Researcher: The target is AsIV-cont00015-ORF1 from Apophua simplicipes ichnovirus, possibly just one domain of it: MYCVVDVLGFKQSGKEFVLKEFAMVTIDVKTVKHLEFVVKPPYPFNSLLKEYQYINSRLTRNVHGISWDSGTIPYEESKLYIRELLKKVHTIYVRGSEKRVWLRSLLNFSVQVVDLKKLECPSARELKKVSELHMCI

The starting binder is a nanobody: EVQLVESGGGLVQPGGSLRLSCVGSGRNLHTFSPGWYRQAPGQEPEFLARIFDFDFRFYADSVKGRFTISRDLAKSTVYLQMDYLKPEDTAVYYCNAQKSSDPGNAWGQGTQVTVSS

A model of the two together, with the target as the first chain:
């Protein structure tokens, strides 16, 4: 079983990623399933250093449109869900080295995480078409 | 707005079973990712189970194998089947419906489960 993962989020001190949205599509011979959820902030916005308040406000405004305070899934529950979803997957595809590194750091088990940018031309905007991957394979 | 009503709590002997129900009204419950939590006096709420689209189900380790979450979309109802109950399962049980696009959560009033001989 293969899957494609995408994540959106924010930054905190040390430029560490703070998860806000998780999306996954699973690819099986006969079925395609998907899951997405938005994660509650792990702490109040005003507890961030002012530098990161500025950075994260710009991420909301200019990048992904999701506010810090949005989300319904508790932050620690999201880690449980992601680990359970991915522990039996043979290969995980994700677009971007930062997302790959973050996902590798979250997962503490042996699973292959492949950066889609390293497999095909960067101009592809086809995350929704993972079953039609342009892997030339 | 969503209103949630839990039912099915009560007194049961150790090793017994109960089925909790959570009925949503006003809006389509399955557009939320409903889950179950419990809280014993003086404790923080404990996550138990949640169900997502395509019947993705997740359980806390403390209840895995004993509790089963399910839903009936036509009745806007989520269930928690609890088997092999232990005294440490004694708590108020709450259902929760999480909106993906709305910061507000919906919680029920809770239903008491007491496991005692």
């Amino acid at each position: 079983m293969y899957c494609v993962v995408d994540v959106l989020g924010f930054k905190q001190s040390g430029k560490e990623f703070v998860l806000k949205e998780f999306a996954m599509v699973t690819i099986d011979v006969k079925t395609v399933k998907h899951l997405e959820f938005v994660v509650k902030p792990p702490y109040p916005f005003n507890s961030l250093l002012k530098e990161y308040q500025y950075i994260n406000s710009r991420l909301t405004r200019n990048v992904h449109g999701i506010s810090w305070d949005s989300g319904t899934i508790p932050y620690e529950e999201s880690k449980l869900y992601i680990r359970e979803l991915l522990k039996k997957v043979h290969t995980i595809y994700v677009r971007g080295s930062e997302k790959r590194v973050w996902l590798r750091s979250l997962l503490n088990f042996s699973v292959q995480v492949v950066d889609l940018k390293k497999l095909e031309c960067p101009s592809a905007r086809e995350l929704k078409k993972v079953s039609e991957l342009h892997m030339c394979i | 707005e969503v209103q949630l009503v839990e039912s099915g709590g009560g007194l049961v002997q150790p090793g017994g079973s109960l089925r909790l129900s959570c009925v949503g009204s006003g809006r389509n419950l399955h557009t939320f990712s409903p889950g179950w939590y419990r809280q014993a006096p003086g404790q923080e709420p404990e996550f138990l189970a949640r169900i997502f689209d395509f019947d993705f189900r997740f359980y806390a380790d403390s209840v895995k194998g004993r509790f089963t979450i399910s839903r009936d979309l036509a009745k806007s109802t989520v269930y928690l089947q609890m088997d092999y109950l232990k005294p440490e399962d004694t708590a108020v049980y709450y259902c929760n419906a999480q909106k993906s696009s709305d910061p507000g959560n919906a919680w029920g009033q809770g239903t008491q489960v007491t496991v005692s001989s």

How does it sit, numbering each chain sequentially?

Modeller: Its framework Y37 and F47 and its CDR2 R50 gather around the target's helical E77, which accepts a hydrogen bond from Y37 and forms a salt bridge with R50. The CDR2 phenylalanines F52, F54, F56 and F58 cover a patch including the target's L35, Y81 and L85, while CDR3's Q98 rests on the target's T72. All structures and binding changes here are computed predictions, not measurements.

Researcher: We compare each mutant with the best design so far, the reference. What does R50L do in CDR2?

Modeller: It is predicted to bind far worse, with no reliable pose. Besides pairing with the target's E77, the arginine hydrogen-bonds to Y81 and packs against it and I73. Leucine can form neither polar link, which probably explains the loss.

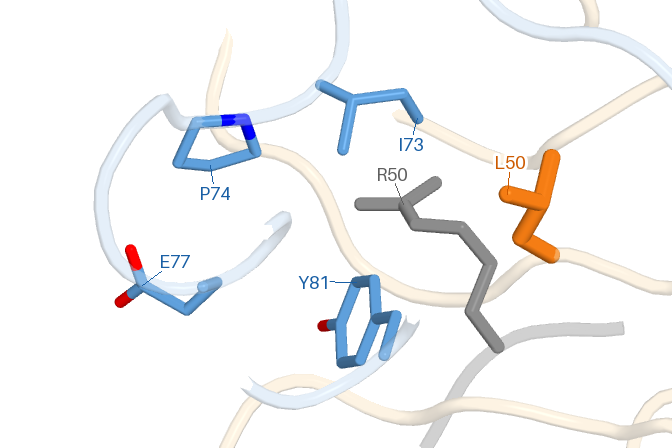
R50L beside target I73, E77 and Y81, with the old side chain gray, the new one orange and target residues blue. The close-ups each come from a single predicted structure, whose polar contacts are dashed; a bond that most other predictions lack is treated as absent in the text.

Researcher: What about F54I in CDR2, with D102G and N105D in CDR3?

Modeller: The modelled interface deteriorates. I54 touches the target's K33 and L35, where phenylalanine touches K33 and H34. G102 makes no lasting contact, though D105 gains a salt bridge to the target's K40. The pose shifts, and the binder's F56 leaves the target's M24 and K33, which may help offset that gain.

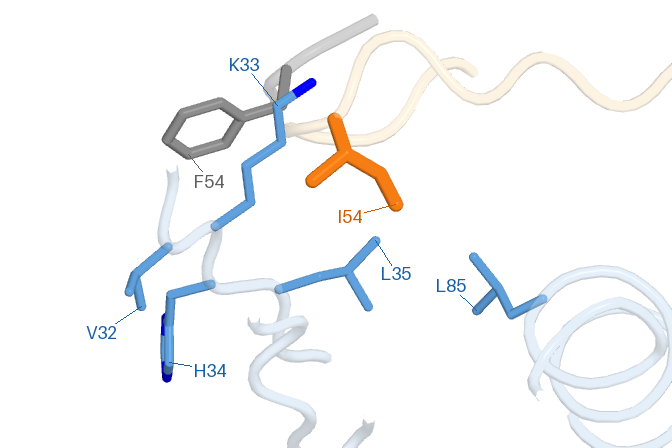
F54I near target K33, H34 and L35.

Researcher: And F52V with S100N?

Modeller: Predicted binding is sharply reduced, and no dependable pose emerges. The binder's F52 lies against the target's L35, F37, I73 and Y81, whereas S100 only grazes the surface. Shrinking that ring is the likelier cause, although the two aren't separated.

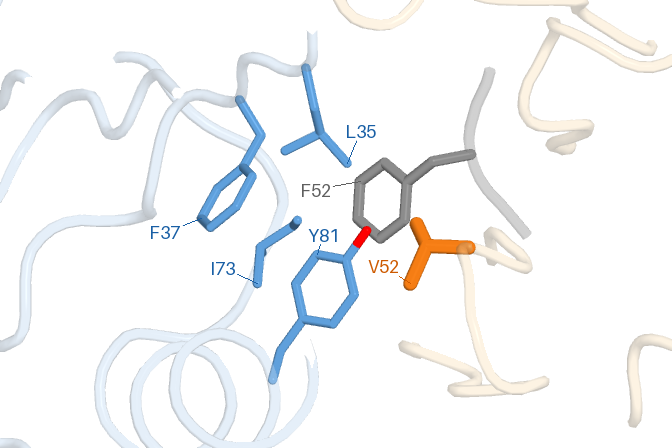
F52V among target L35, F37, I73 and Y81.

Researcher: Suppose we combine R50A, F58V and Q98S.

Modeller: That is expected to hurt badly, leaving the placement uncertain. It removes the arginine that pairs with the target's E77 and shortens the side chains on its Y81, E84, L85 and T72. Given R50L, losing the arginine could be enough.

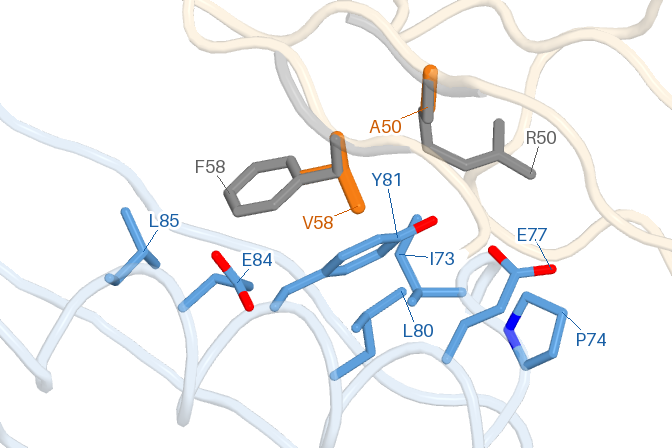
R50A and F58V laid onto the reference pose, near target E77, Y81, E84 and L85.

Researcher: How does F54K fare with K99N in CDR3?

Modeller: This mutant is predicted to bind much worse, without a trustworthy pose. Lysine replaces a ring resting on the target's K33 and H34, so charge repulsion is possible. The binder's K99 hardly reaches the target, but its mutation could matter too.

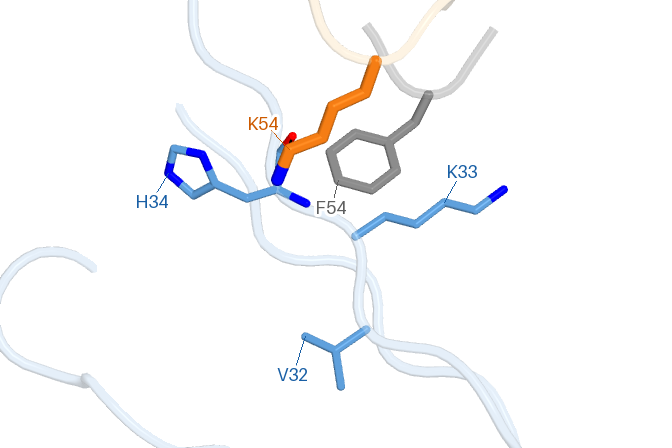
F54K near target K33 and H34.

Researcher: What about N105E alone?

Modeller: The modelled interface improves, so this becomes the reference. Asparagine only brushes the target's loop residue K40, while the longer, negative glutamate forms a salt bridge with it, plausibly the source of the gain. The binder's S100 also picks up the target's E36 backbone and F37, although R50 leaves I73.

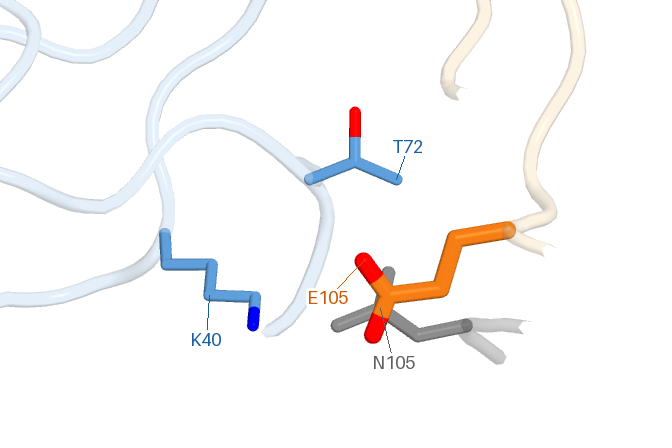
N105E with target K40 and T72.

Researcher: Keeping E105, what do F52Y, F54D and K99N do?

Modeller: Predicted binding drops steeply, and no pose is convincing. The mutations add a hydroxyl to the ring in the target's L35 and Y81 patch and replace the ring on its K33 and H34 with an acid. Both mutants carrying K99N fare poorly, but both also charge position 54, so the cause is unresolved.

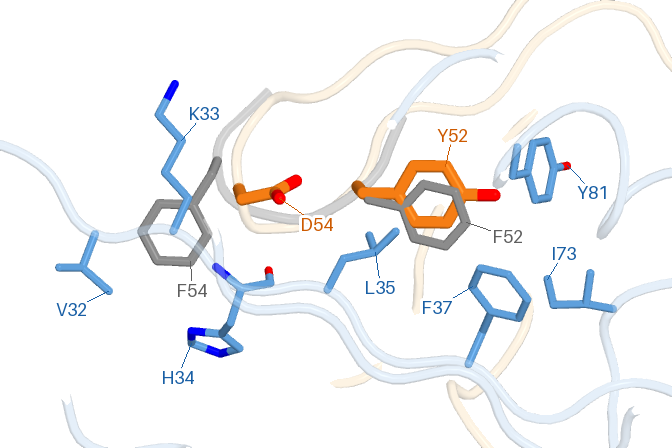
F52Y and F54D laid onto the reference pose, near target K33, H34, L35 and Y81.

Researcher: And F52Y with F56V and F58V, all in CDR2?

Modeller: It is predicted to bind better, and all three carry forward. The pose shifts: Y52 gives up the target's L35 and F37, keeps I73 and Y81, and hydrogen-bonds to E77. V56 trades the target's M24, K33, L35 and L85 for Y81, while V58 sits on L80, Y81 and E84. The binder's F47 and R50 let go of Y81. Smaller side chains may let CDR2 settle onto the helix, but no single mutation can take the credit.

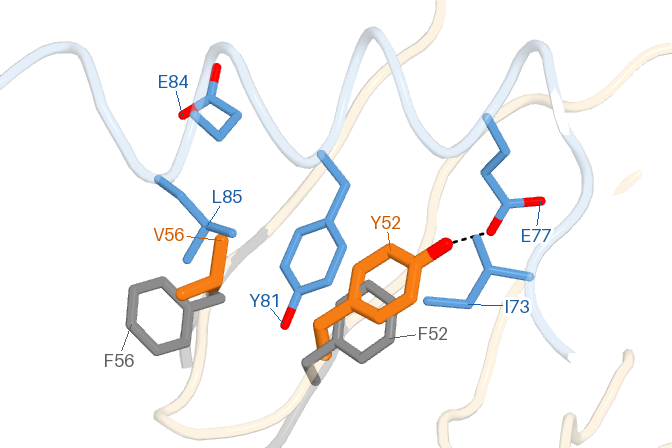
F52Y and F56V, with the old binder laid onto the new pose, near target I73, E77 and Y81.

Researcher: From there, what about D53N with V58F?

Modeller: The modelled interface deteriorates severely, with no clear pose. The binder's D53 scarcely meets the target, while V58 lies against its L80, Y81 and E84. Phenylalanine fits the starting pose but may crowd this one, though D53N could contribute.

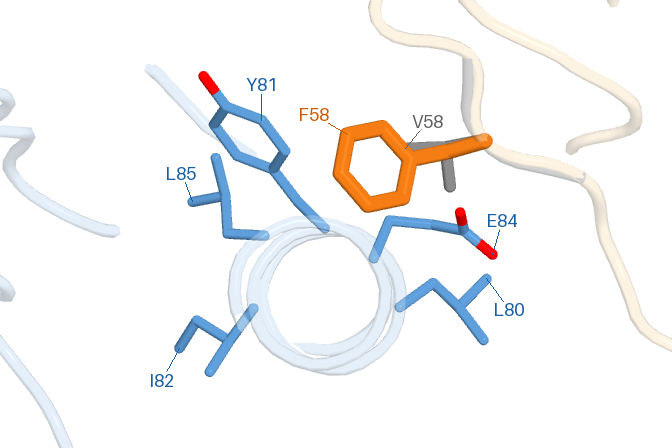
V58F laid onto the reference pose, near target L80, Y81 and E84.

Researcher: And V58Y by itself?

Modeller: It is expected to hurt greatly, and the placement is again unreliable. Here only the valine on the target's L80, Y81 and E84 changes, which supports the idea that the shifted pose lacks room for a ring.

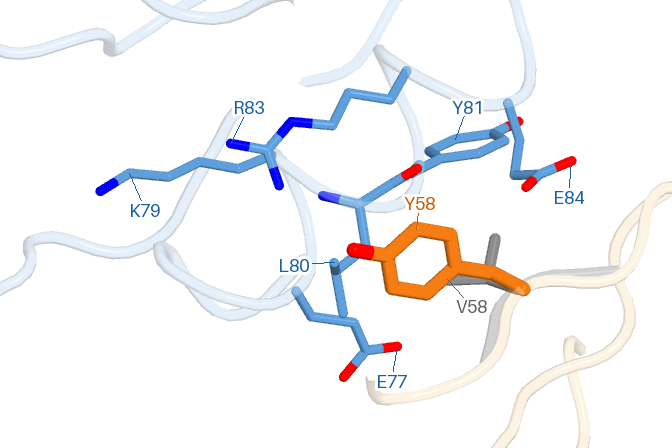
V58Y laid onto the reference pose, near target L80, Y81 and E84.

Researcher: What happens with F54N and, in CDR3, P103G?

Modeller: Predicted binding is improved, and both join the reference. F54 by now only skims the target's H34 and L35, whereas asparagine hydrogen-bonds to its Y81. G103 hydrogen-bonds to the target's K40 through its backbone, perhaps because glycine frees the loop. The binder's V56 gains the target's E84, while Y37 loses its bond to E77. Either mutation, or both, may be responsible.

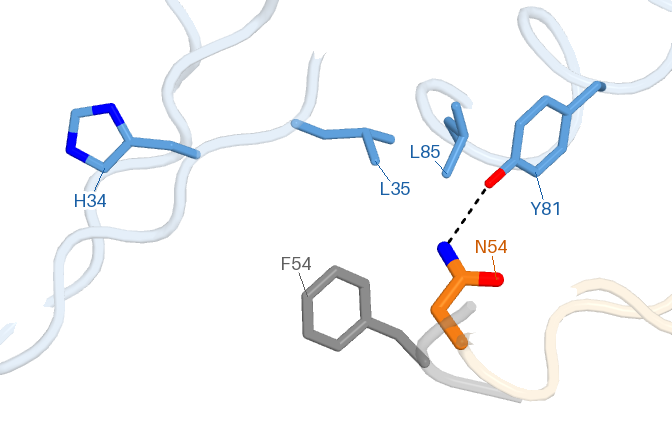
F54N near target H34, L35 and Y81.

Researcher: How about Y52T, D102E and G103K?

Modeller: That mutant is predicted to bind worse. Threonine keeps the target's Y81 but loses I73 and E77, K103 drops the backbone bond to K40, and E102 finds no stable partner. The binder's Y37 and S100 gain hydrogen bonds to the target's E77 and T72, apparently too little to compensate.

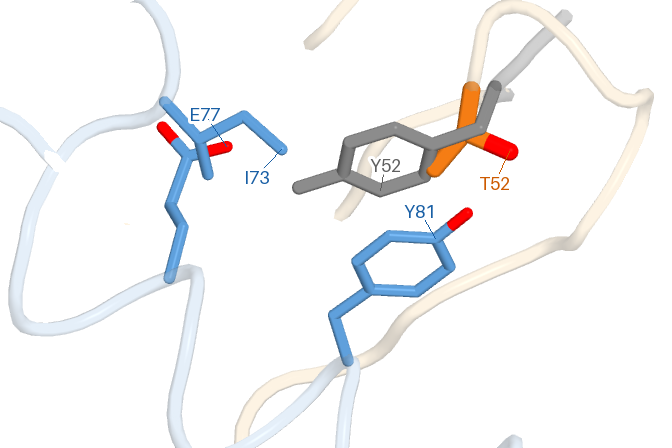
Y52T beside target I73, E77 and Y81.

Researcher: What does S100D do in CDR3?

Modeller: Predicted binding is essentially unchanged, so the reference stays. Serine and aspartate both just graze the target's T72, leaving the charge without a partner. A new hydrogen bond from the binder's Q98 to the T72 backbone brings no evident benefit.

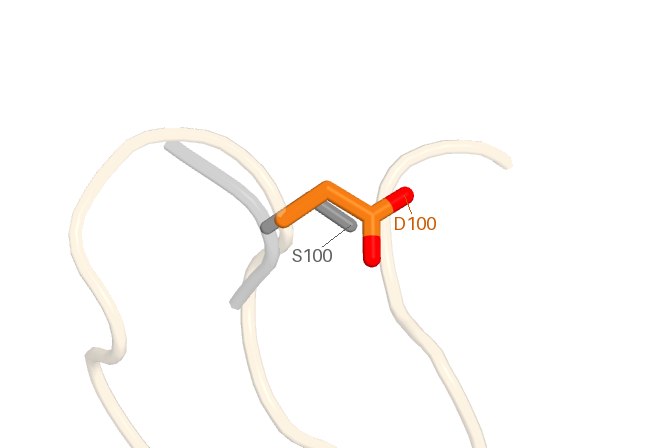
S100D, with no target residue close enough to draw.

Researcher: And Y52F with R57K?

Modeller: The modelled interface holds about level, and neither is kept. F52 still packs on the target's I73 and Y81 but loses E77, which the binder's Y37 bonds to instead. Either residue at 57 hardly touches the target's E84. This suggests the ring at 52 matters more than its hydroxyl.

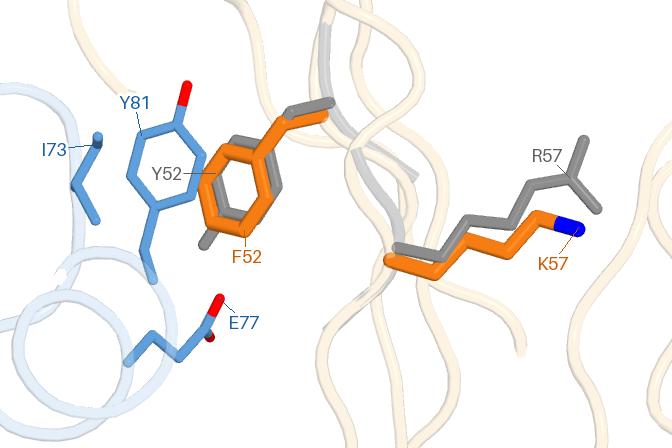
Y52F and R57K, with target I73, E77 and Y81.

Researcher: What about N54E, V56Y and S100D?

Modeller: Together they are expected to hurt. E54 exchanges the hydrogen bond to the target's Y81 for a salt bridge with K33, Y56 adds L85 to the valine's contacts, and D100 stays marginal. Since S100D alone is neutral, the CDR2 pair is the likelier cause, despite its new contacts.

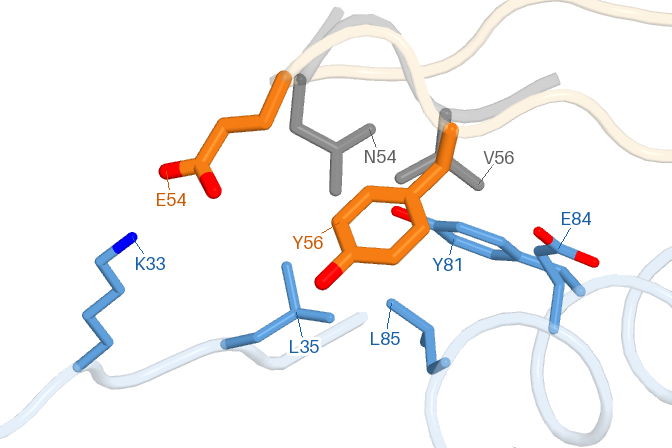
N54E and V56Y near target K33, Y81, E84 and L85.

Researcher: And D102T?

Modeller: It is predicted to bind about equally, and the reference stands. Both side chains sit at the fringe of the target's G71 and T72, so the charge seems dispensable.

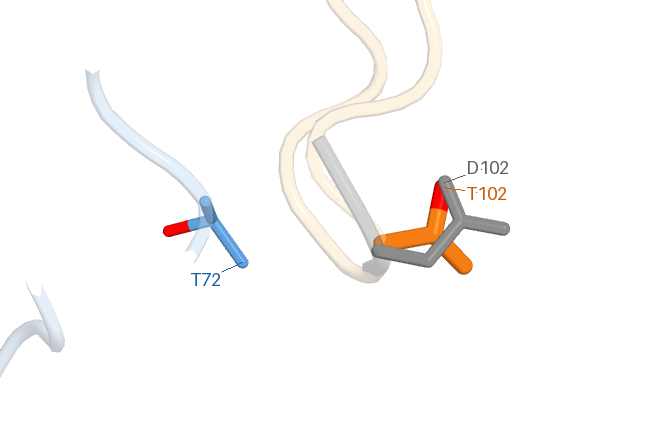
D102T near target T72.

Researcher: Which design comes out best, then?

Modeller: The one carrying F52Y, F54N, F56V, F58V, P103G and N105E. It is predicted to bind far better than the start, with a confidently modelled interface: EVQLVESGGGLVQPGGSLRLSCVGSGRNLHTFSPGWYRQAPGQEPEFLARIYDNDVRVYADSVKGRFTISRDLAKSTVYLQMDYLKPEDTAVYYCNAQKSSDGGEAWGQGTQVTVSS

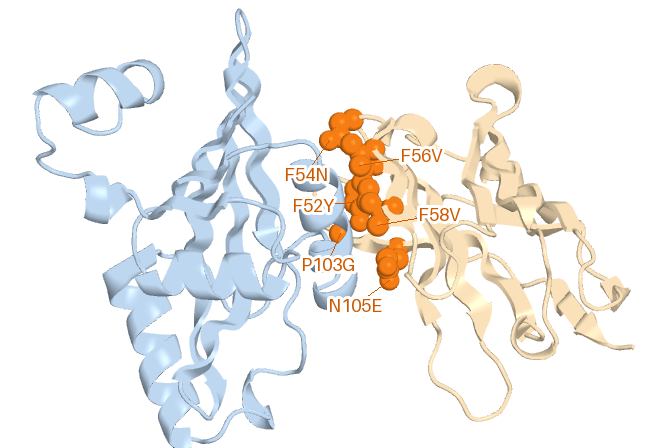
The final complex, with the target pale blue, the binder pale orange and side chains that differ from the start as orange spheres.

Researcher: What does this target want from a binder?

Modeller: The predictions favor covering its helical E77, L80, Y81 and E84. On the binder, that means arginine at 50 to pair with E77, framework F47 against E77 and L80, and an aromatic ring at 52 over I73 and Y81. Compact valines at 56 and 58 suit the helix, and asparagine at 54 bonds to Y81, though these gains come only in combination.

Near the target's K40, the predictions favor glycine at binder position 103 and glutamate at 105, although the glutamate's salt bridge is not among the final design's main contacts. Positions 100 and 102 tolerate the single changes tried. The predictions argue against removing R50, shrinking 52, or putting a ring at 58 once the pose has shifted, and every mutant with a charge at 54 fares worse, though always alongside other mutations.